User: The target is the phage tail tube protein GTA-gp10 from Bacillota, possibly just one domain of it: MKNSIPFELFDKNQYLYFDIQRLSELERVTGKSIINIANLEVGVNFCLLGLQIGLKHHHHKATLEFYAEKIEKYLEEGGSINEIGILIAKAIAATGIYGKDAKKRALAKDETEEIQDKEEKNEKQETE

The starting binder is this nanobody: QVQLVESGGGMVQPGGSLRLSCAASGFTFSSYAMSWVRRAPGKGPEWVSVISGSGRKTSYADSVEGRFTISRDNAKNTLYLQMNSLKPEDTALYYCARTLFEDVPFFSNWGQGTQVTVSS

Predicted structure:
Amino acid sequence: MKNSIPFELFDKNQYLYFDIQRLSELERVTGKSIINIANLEVGVNFCLLGLQIGLKHHHHKATLEFYAEKIEKYLEEGGSINEIGILIAKAIAATGIYGKDAKKRALAKDETEEIQDKEEKNEKQETE
Amino acid sequence: QVQLVESGGGMVQPGGSLRLSCAASGFTFSSYAMSWVRRAPGKGPEWVSVISGSGRKTSYADSVEGRFTISRDNAKNTLYLQMNSLKPEDTALYYCARTLFEDVPFFSNWGQGTQVTVSS
């Protein structure tokens, strides 16, 4: 799928996808503008709504409770809520809403960035 | 309450330079990656540059690489953008933005912006 981000934290062969219609839906349900993202918090609610909309093509009638159960299982298996937020943010940037360079970086493979992180020495890494 | 206040914009001739500043408050500045984002007249936001919380890792949009330098002073809670070799297409409202993930151009907060105008 063009401009999609693989999402296999719950099930295999799935991907997150947004277009302008889905971004508009996300703005409506969060009450926040994606273009003017002031005070947007990436918390549990953002992850639930982002998954419901961004995985709609796999689960078109899934409720927030469906995704809450998926997240709970993922956390029990040692997963991170932060990783879910990262993938949703990548999928939003992959739409090109923040320019083509932002889109290119969101779709890029992570291998070169991991190499650059190793060059920062093994002292405490900065939280993002 | 997160606050980001940009300054240092102005009018400059093509080829000129400007240095933008952003004063940050209401959060632990050194714990967050920070970005510059710009909006040209009639256009949507365009990511320009990002710097890690420590300041050790930086990245740039292709259109500004080699001309712009992002930096930060964590003791002063201040973000900077040195802009050299300015072009008319750099004309935009420039925003300082708190970036949630340094690998992902995605922003949680941004200020009111400072205008940069490059007249030909």
């Amino acid at each position: 799928m063009k401009n999609s981000i693989p999402f296999e934290l719950f099930d295999k062969n799935q991907y997150l996808y947004f277009d302008i219609q889905r971004l508009s839906e996300l703005e409506r349900v969060t009450g926040k503008s994606i273009i003017n993202i002031a005070n947007l918090e990436v918390g549990v609610n953002f992850c639930l709504l982002g998954l419901q909309i961004g995985l709609k093509h796999h689960h078109h009638k899934a409720t927030l409770e469906f995704y809450a159960e998926k997240i709970e299982k993922y956390l029990e298996e040692g997963g991170s809520i932060n990783e879910i937020g990262i993938l949703i943010a990548k999928a939003i940037a992959a739409t090109g809403i923040y320019g083509k360079d932002a889109k290119k970086r969101a779709l890029a493979k992570d291998e070169t960035e991991e190499i650059q992180d190793k060059e920062e020495k093994n002292e405490k890494q900065e939280t993002e | 309450q997160v606050q980001l206040v940009e300054s240092g914009g102005g009018m400059v001739q093509p080829g000129g330079s400007l240095r933008l500043s952003c004063a940050a408050s209401g959060f632990t500045f050194s714990s967050y990656a920070m970005s510059w984002v710009r909006r040209a007249p009639g256009k949507g936001p365009e990511w320009v540059s990002v710097i890690s919380g420590s300041g050790r890792k930086t990245s740039y949009a292709d259109s500004v690489e080699g001309r712009f330098t992002i930096s930060r002073d964590n003791a002063k809670n201040t973000l900077y953008l040195q802009m050299n070799s300015l072009k008319p297409e750099d004309t935009a409202l420039y925003y300082c933005a708190r970036t949630l993930f340094e690998d992902v151009p995605f922003f949680s907060n941004w200020g009111q912006g400072t205008q940069v105008t490059v007249s030909s």

Where do they meet?

Model: The site combines target helices, which carry Phe46, Ile86, Ala89, Ile92, Ala102 and Arg105, with loops around Leu40, Tyr98 and Asp117. The nanobody reaches it with its CDR3 and CDR2 loops and part of its framework. Numbering is sequential along each chain, with no antibody scheme. All structures here are modeled, and every statement about binding is a prediction drawn from them rather than a measurement.

User: Call the best design so far the template. How does Asp103Tyr, in CDR3, compare with it?

Model: This mutant is predicted to bind far worse. The binder's Asp103 only grazes target Arg105, yet with tyrosine the nanobody has no reliable placement. Losing a negative charge near arginine or adding a bulky ring may matter, but so faint a contact does not explain the size of the drop.

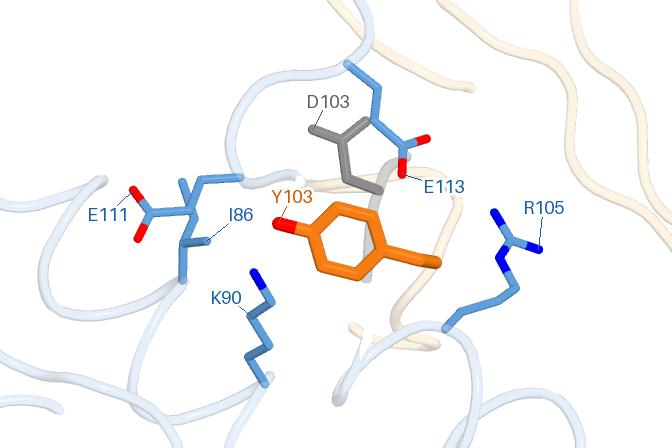
Binder Asp103Tyr, with the old side chain gray, the new one orange, and target residues including Ile86, Lys90 and Arg105 blue. In every panel, a dashed line is a polar contact in that particular model; the description keeps to bonds found in a majority of the models.

User: What about Phe106Thr, in the same loop?

Model: It is strongly disfavored by the calculation. The binder's Phe106 rests against target Ile37, Leu40, Phe46, Ala89 and Ile92, a hydrophobic patch spanning loop and helices. Threonine is probably too small and polar to cover it, and the modeled complex becomes uncertain.

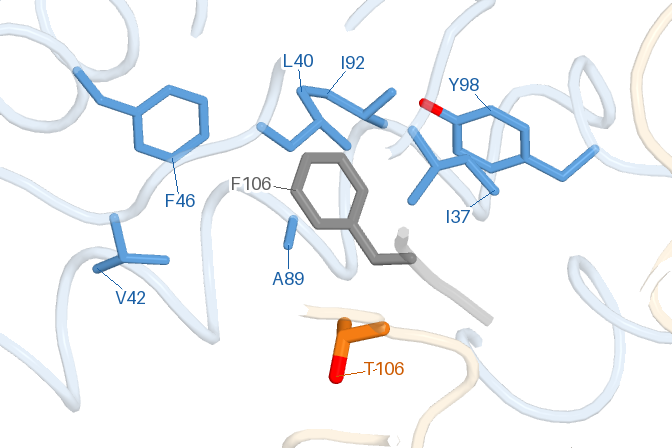
Binder Phe106Thr among target Ile37, Leu40, Phe46, Ala89 and Ile92.

User: And Phe101Ile, also in CDR3?

Model: That scores far below the template. The binder's Phe101 lies across target Val42, Gly85, Ile86 and Ala89, while the mutant finds no dependable pose. Glycine and alanine leave a shallow stretch of helix surface, which may suit a flat ring better than branched isoleucine, although both are hydrophobic.

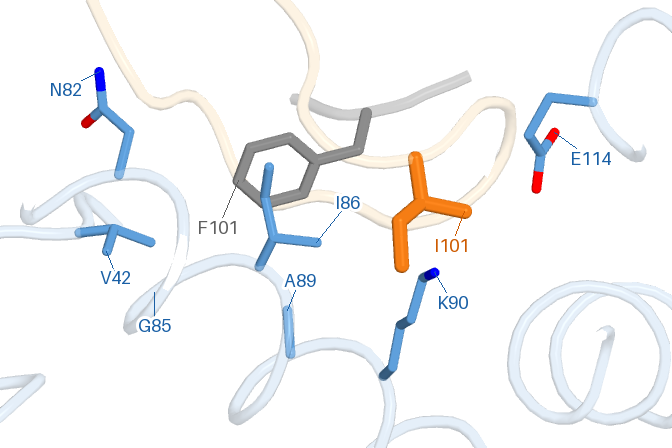
Binder Phe101Ile beside target Val42, Gly85, Ile86 and Ala89.

User: What happens with Gly53Met in CDR2 plus Pro105Phe in CDR3?

Model: The pair is predicted to weaken binding greatly. The binder's Gly53 has no consistent partner, while its Pro105 sits against target Ala102 and Arg105. The mutant cannot be placed with confidence. Both changes add bulk and alter backbone flexibility, so neither can be blamed alone.

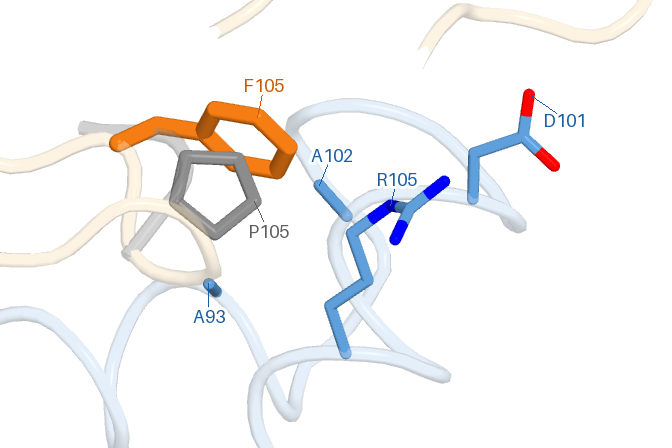
Binder Pro105Phe near target Ala93, Asp101, Ala102 and Arg105.

User: How about Gly53Thr?

Model: It is predicted to strengthen binding, and this mutant becomes the template. Neither glycine nor threonine touches the target steadily here, so the contacts do not explain the gain. Threonine might restrain the shape of CDR2.

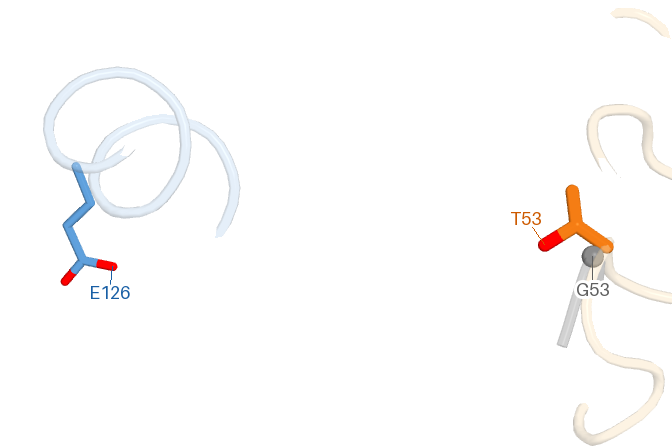
Binder Gly53Thr shown with target Glu126.

User: What does Phe106Lys do?

Model: It is predicted to bind much worse. The template's ring nestles among target Leu40, Phe46, Ala89 and Ile92, and with lysine no convincing arrangement emerges. Lysine is longer than threonine but would bring a charge into that oily patch. Both mutants suggest a need for nonpolar bulk.

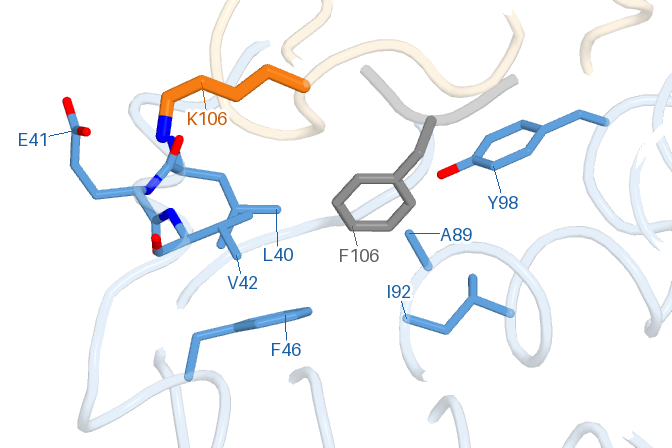
Binder Phe106Lys laid onto the earlier design's pose, with target Leu40, Phe46, Ala89 and Ile92.

User: And Thr99Asn with Phe101Tyr, both in CDR3?

Model: This pair is strongly favored by the calculation, and both changes enter the template. Binder position 99 has no steady contact before or after. The binder's Tyr101 keeps the ring against target Gly85, Ile86 and Ala89, and touches Asn82 in place of Val42. The pose shifts, losing the salt bridge from binder Asp103 to target Arg105 and the hydrogen bond from binder Asn109 to target Asn39.

Tyrosine may help by keeping a flat face while offering a polar tip near target Asn82. The binder's Asn99 could also reshape the loop, so the credit belongs to the pair.

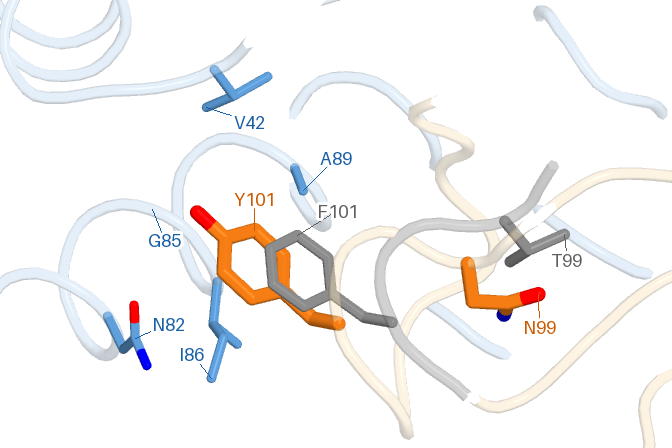
Binder Phe101Tyr and Thr99Asn with target Val42, Asn82, Gly85, Ile86 and Ala89.

User: How does Pro105Met with Ser108Leu fare, in that same loop?

Model: It scores far below the template. The binder's Pro105 touches target Ala102, and its Ser108 forms a backbone-to-backbone hydrogen bond with target Leu40. The mutant's placement is unreliable. Leucine could in principle make the same bond, so crowding is a plausible cause, as is the loss of proline's rigidity.

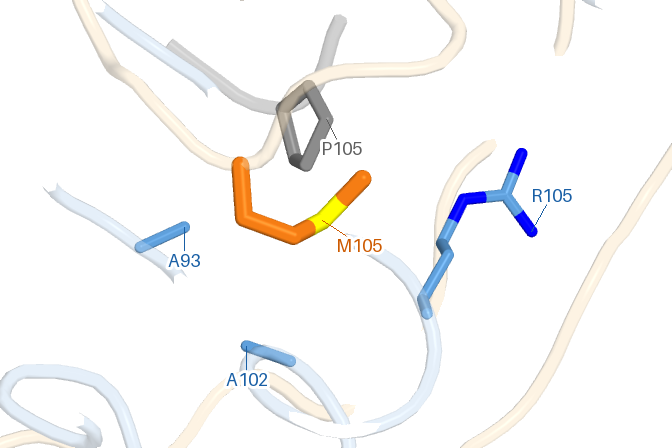
Binder Pro105Met beside target Ala93, Ala102 and Arg105.

User: What about Arg56Lys, in CDR2?

Model: Predicted binding is about unchanged, and the template keeps Arg56. The arginine forms a salt bridge with target Glu120, whereas lysine leans against target Glu123. Either leaves a positive charge near an acidic stretch, which may be why the exchange matters little.

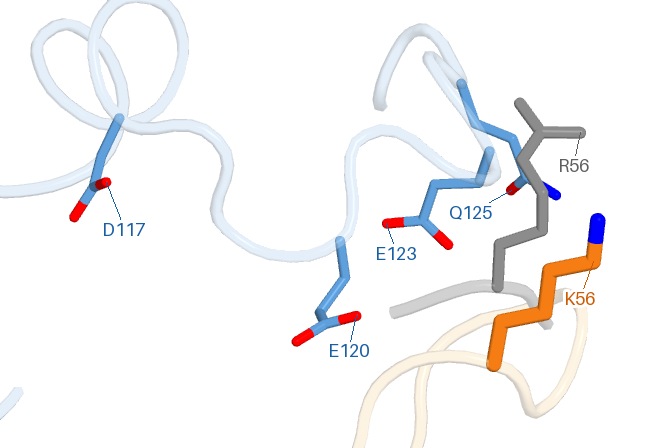
Binder Arg56Lys with target Asp117, Glu120, Glu123 and Gln125.

User: And Tyr101Ile?

Model: It is predicted to weaken binding sharply. The tyrosine covers target Asn82, Gly85, Ile86 and Ala89, and isoleucine leaves the complex poorly defined. Isoleucine now fares badly in place of both phenylalanine and tyrosine, which supports a preference for an aromatic ring here.

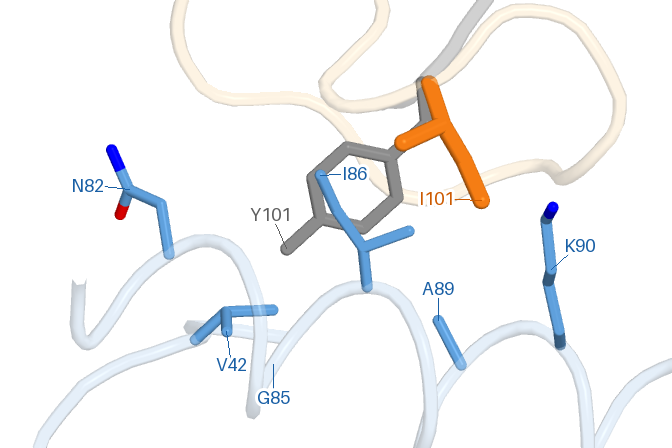
Binder Tyr101Ile near target Asn82, Gly85, Ile86 and Ala89.

User: What if Thr53Gly puts the glycine back in CDR2?

Model: That scores about level with the template, which keeps Thr53. The threonine only skims target Asp117, and glycine has no lasting contact, though the pose shifts. Threonine's earlier advantage does not show in this background, so it may depend on the rest of the design.

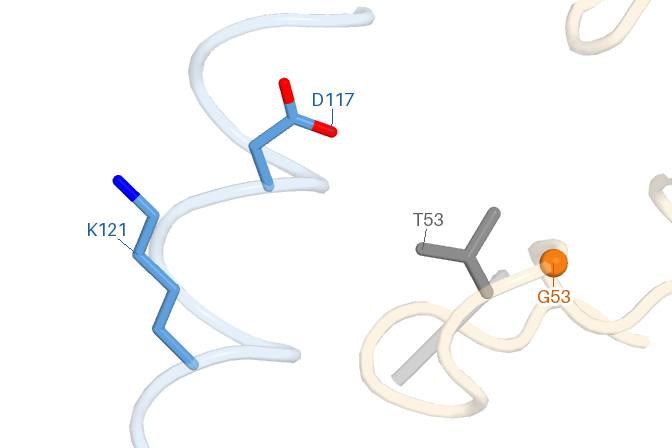
Binder Thr53Gly with target Asp117 and Lys121.

User: What does Leu100Ala do, in CDR3?

Model: This mutant is predicted to bind better and becomes the template. The binder's Leu100 presses on target Val42, which alanine merely brushes. Reduced contact does not itself explain a gain, though a smaller side chain may give the rest of CDR3 room to settle.

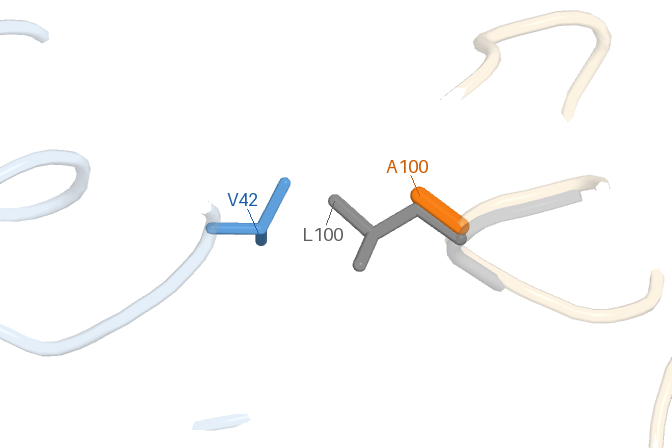
Binder Leu100Ala beside target Val42.

User: How about Tyr101Asn together with Ser108Leu?

Model: The pair is heavily disfavored by the calculation. In this template, Tyr101 lies on target Val42, Gly85, Ile86 and Ala89, and Ser108 keeps its backbone bond to target Leu40. The mutant has no trustworthy pose. Asparagine offers polarity without the broad ring, which fits the aromatic preference, but Ser108Leu appears in an earlier disfavored pair and could contribute too.

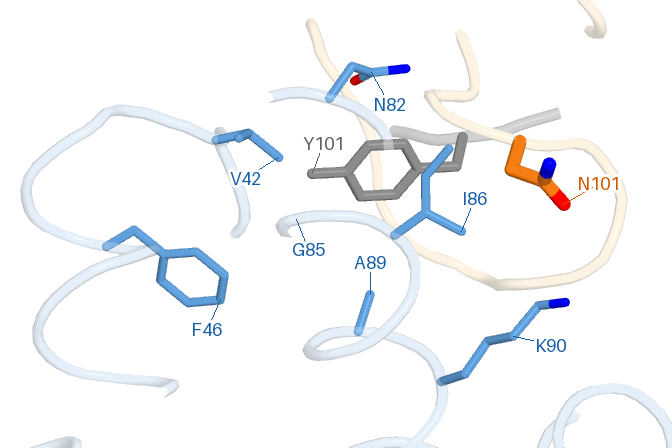
Binder Tyr101Asn near target Val42, Gly85, Ile86 and Ala89.

User: And Val104Gly, in the middle of CDR3?

Model: It is predicted to bind far worse. The binder's Val104 sits against target Ala89 and Lys90, on the helix that binder Tyr101 and Phe106 also touch. With glycine, the nanobody's position becomes uncertain. Removing the side chain probably costs that packing and loosens the loop between the two rings.

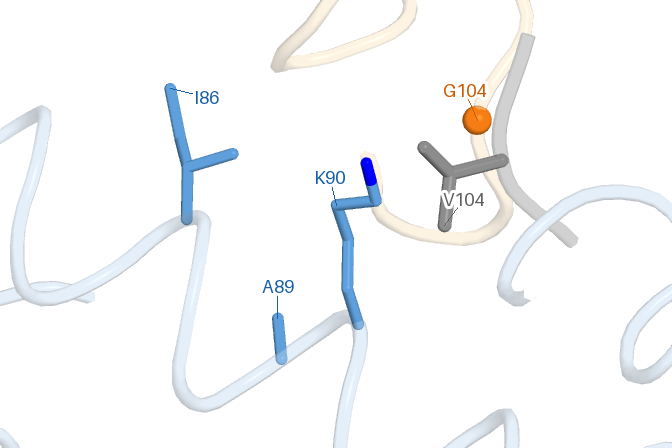
Binder Val104Gly beside target Ile86, Ala89 and Lys90.

User: What happens with Ser52Asp in CDR2 plus Pro105Phe?

Model: This mutant scores far below the template. The binder's Ser52 touches target Asp117, while aspartate has no steady partner, perhaps because the like charges repel. The binder's Phe105 keeps proline's contact with target Ala102 and adds Arg105. The pose shifts, with binder Val104 reaching target Ile86 and framework Trp47 losing target Ala102.

Every mutant that replaces Pro105 with something larger is strongly disfavored, which suggests limited room or a need for proline's bend. Each carries a second change, however, so the cause remains open.

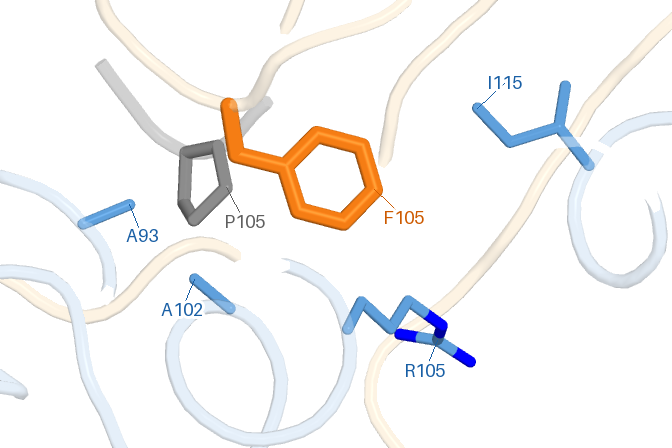
Binder Pro105Phe with target Ala93, Ala102, Arg105 and Ile115.

User: How does Ser54Tyr in CDR2 fare alongside Val104Phe?

Model: The pair is predicted to weaken binding. The binder's Ser54 hydrogen-bonds to target Asp117 through both backbone and side chain, and tyrosine trades that for packing against target Lys118 and Glu119. The binder's Phe104 keeps target Ala89 and Lys90 and extends to Ala93 and Ala106. Elsewhere, binder Pro105 gains contact with target Arg105 as binder Trp47 loses it, and binder Trp110 leaves target Tyr98. The wider packing may not repay the lost hydrogen bonds and framework contacts, though the two changes cannot be separated.

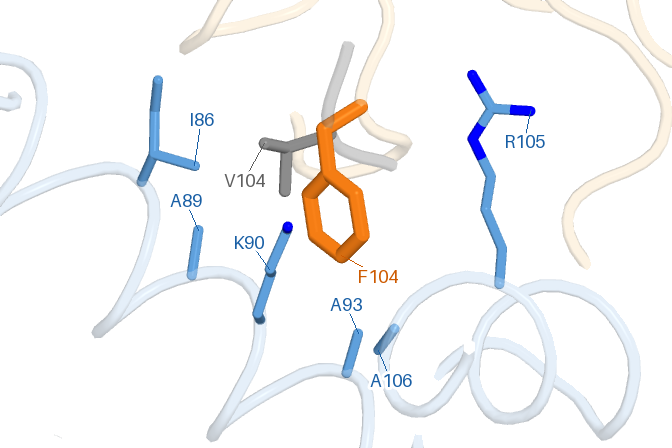
Binder Val104Phe among target Ala89, Lys90, Ala93 and Ala106.

User: What about Phe107Leu with Ser108Thr, both in CDR3?

Model: This mutant is predicted to bind much worse. The binder's Phe107 rests on target Tyr98, next to the backbone bond between binder Ser108 and target Leu40. Although both changes look conservative, no reliable complex emerges. Leucine gives up contact between aromatic rings, and threonine's branch may crowd the paired backbones; either could be responsible.

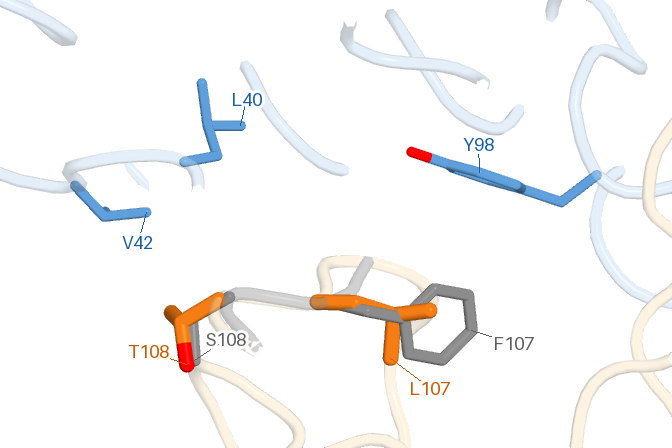
Binder Phe107Leu and Ser108Thr laid onto the earlier design's pose, with target Leu40, Val42 and Tyr98.

User: Which design ranks best overall?

Model: The template carrying Gly53Thr, Thr99Asn, Leu100Ala and Phe101Tyr does. It is predicted to bind far better than the start, with a confidently modeled interface. Its sequence is: QVQLVESGGGMVQPGGSLRLSCAASGFTFSSYAMSWVRRAPGKGPEWVSVISTSGRKTSYADSVEGRFTISRDNAKNTLYLQMNSLKPEDTALYYCARNAYEDVPFFSNWGQGTQVTVSS

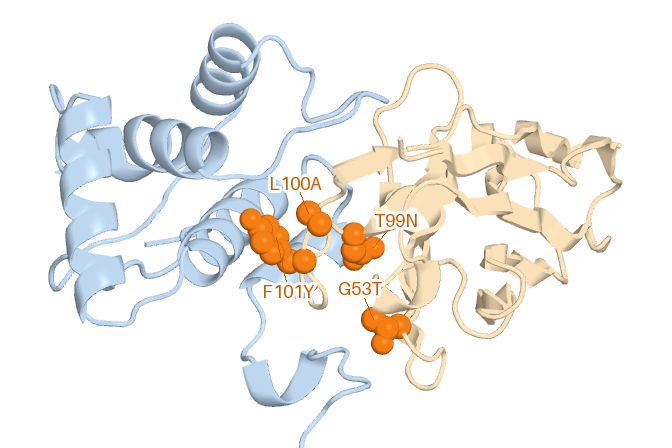
The whole final complex, with the target pale blue, the binder pale orange and the side chains that differ from the start as orange spheres.

User: So what does this target want from a binder?

Model: The predictions favor a CDR3 that lays rings on hydrophobic surface. Binder Phe106 covers target Leu40, Phe46, Ala89 and Ile92, while an aromatic at binder position 101, best as tyrosine paired with Asn99, lies over target Gly85, Ile86 and Ala89. Between them, binder Val104 supplies nonpolar packing, and at position 100 alanine is preferred to leucine. Keeping binder Pro105, Phe107 and Ser108 also looks favorable, though that evidence comes only from paired changes.

Around this core, the binder's Ser52 and Ser54 meet target Asp117, suggesting a place for small, uncharged polar side chains, and position 56 accepts arginine or lysine. Framework Trp47 and Trp110 meet target Tyr98, and framework Asp62 pairs with target Lys104, but no mutant tests them.

The predictions argue against a small polar or charged residue at binder position 106, losing the ring at 101, glycine at 104 and tyrosine in place of Asp103. They also give no support to adding bulk simply to touch more of the target.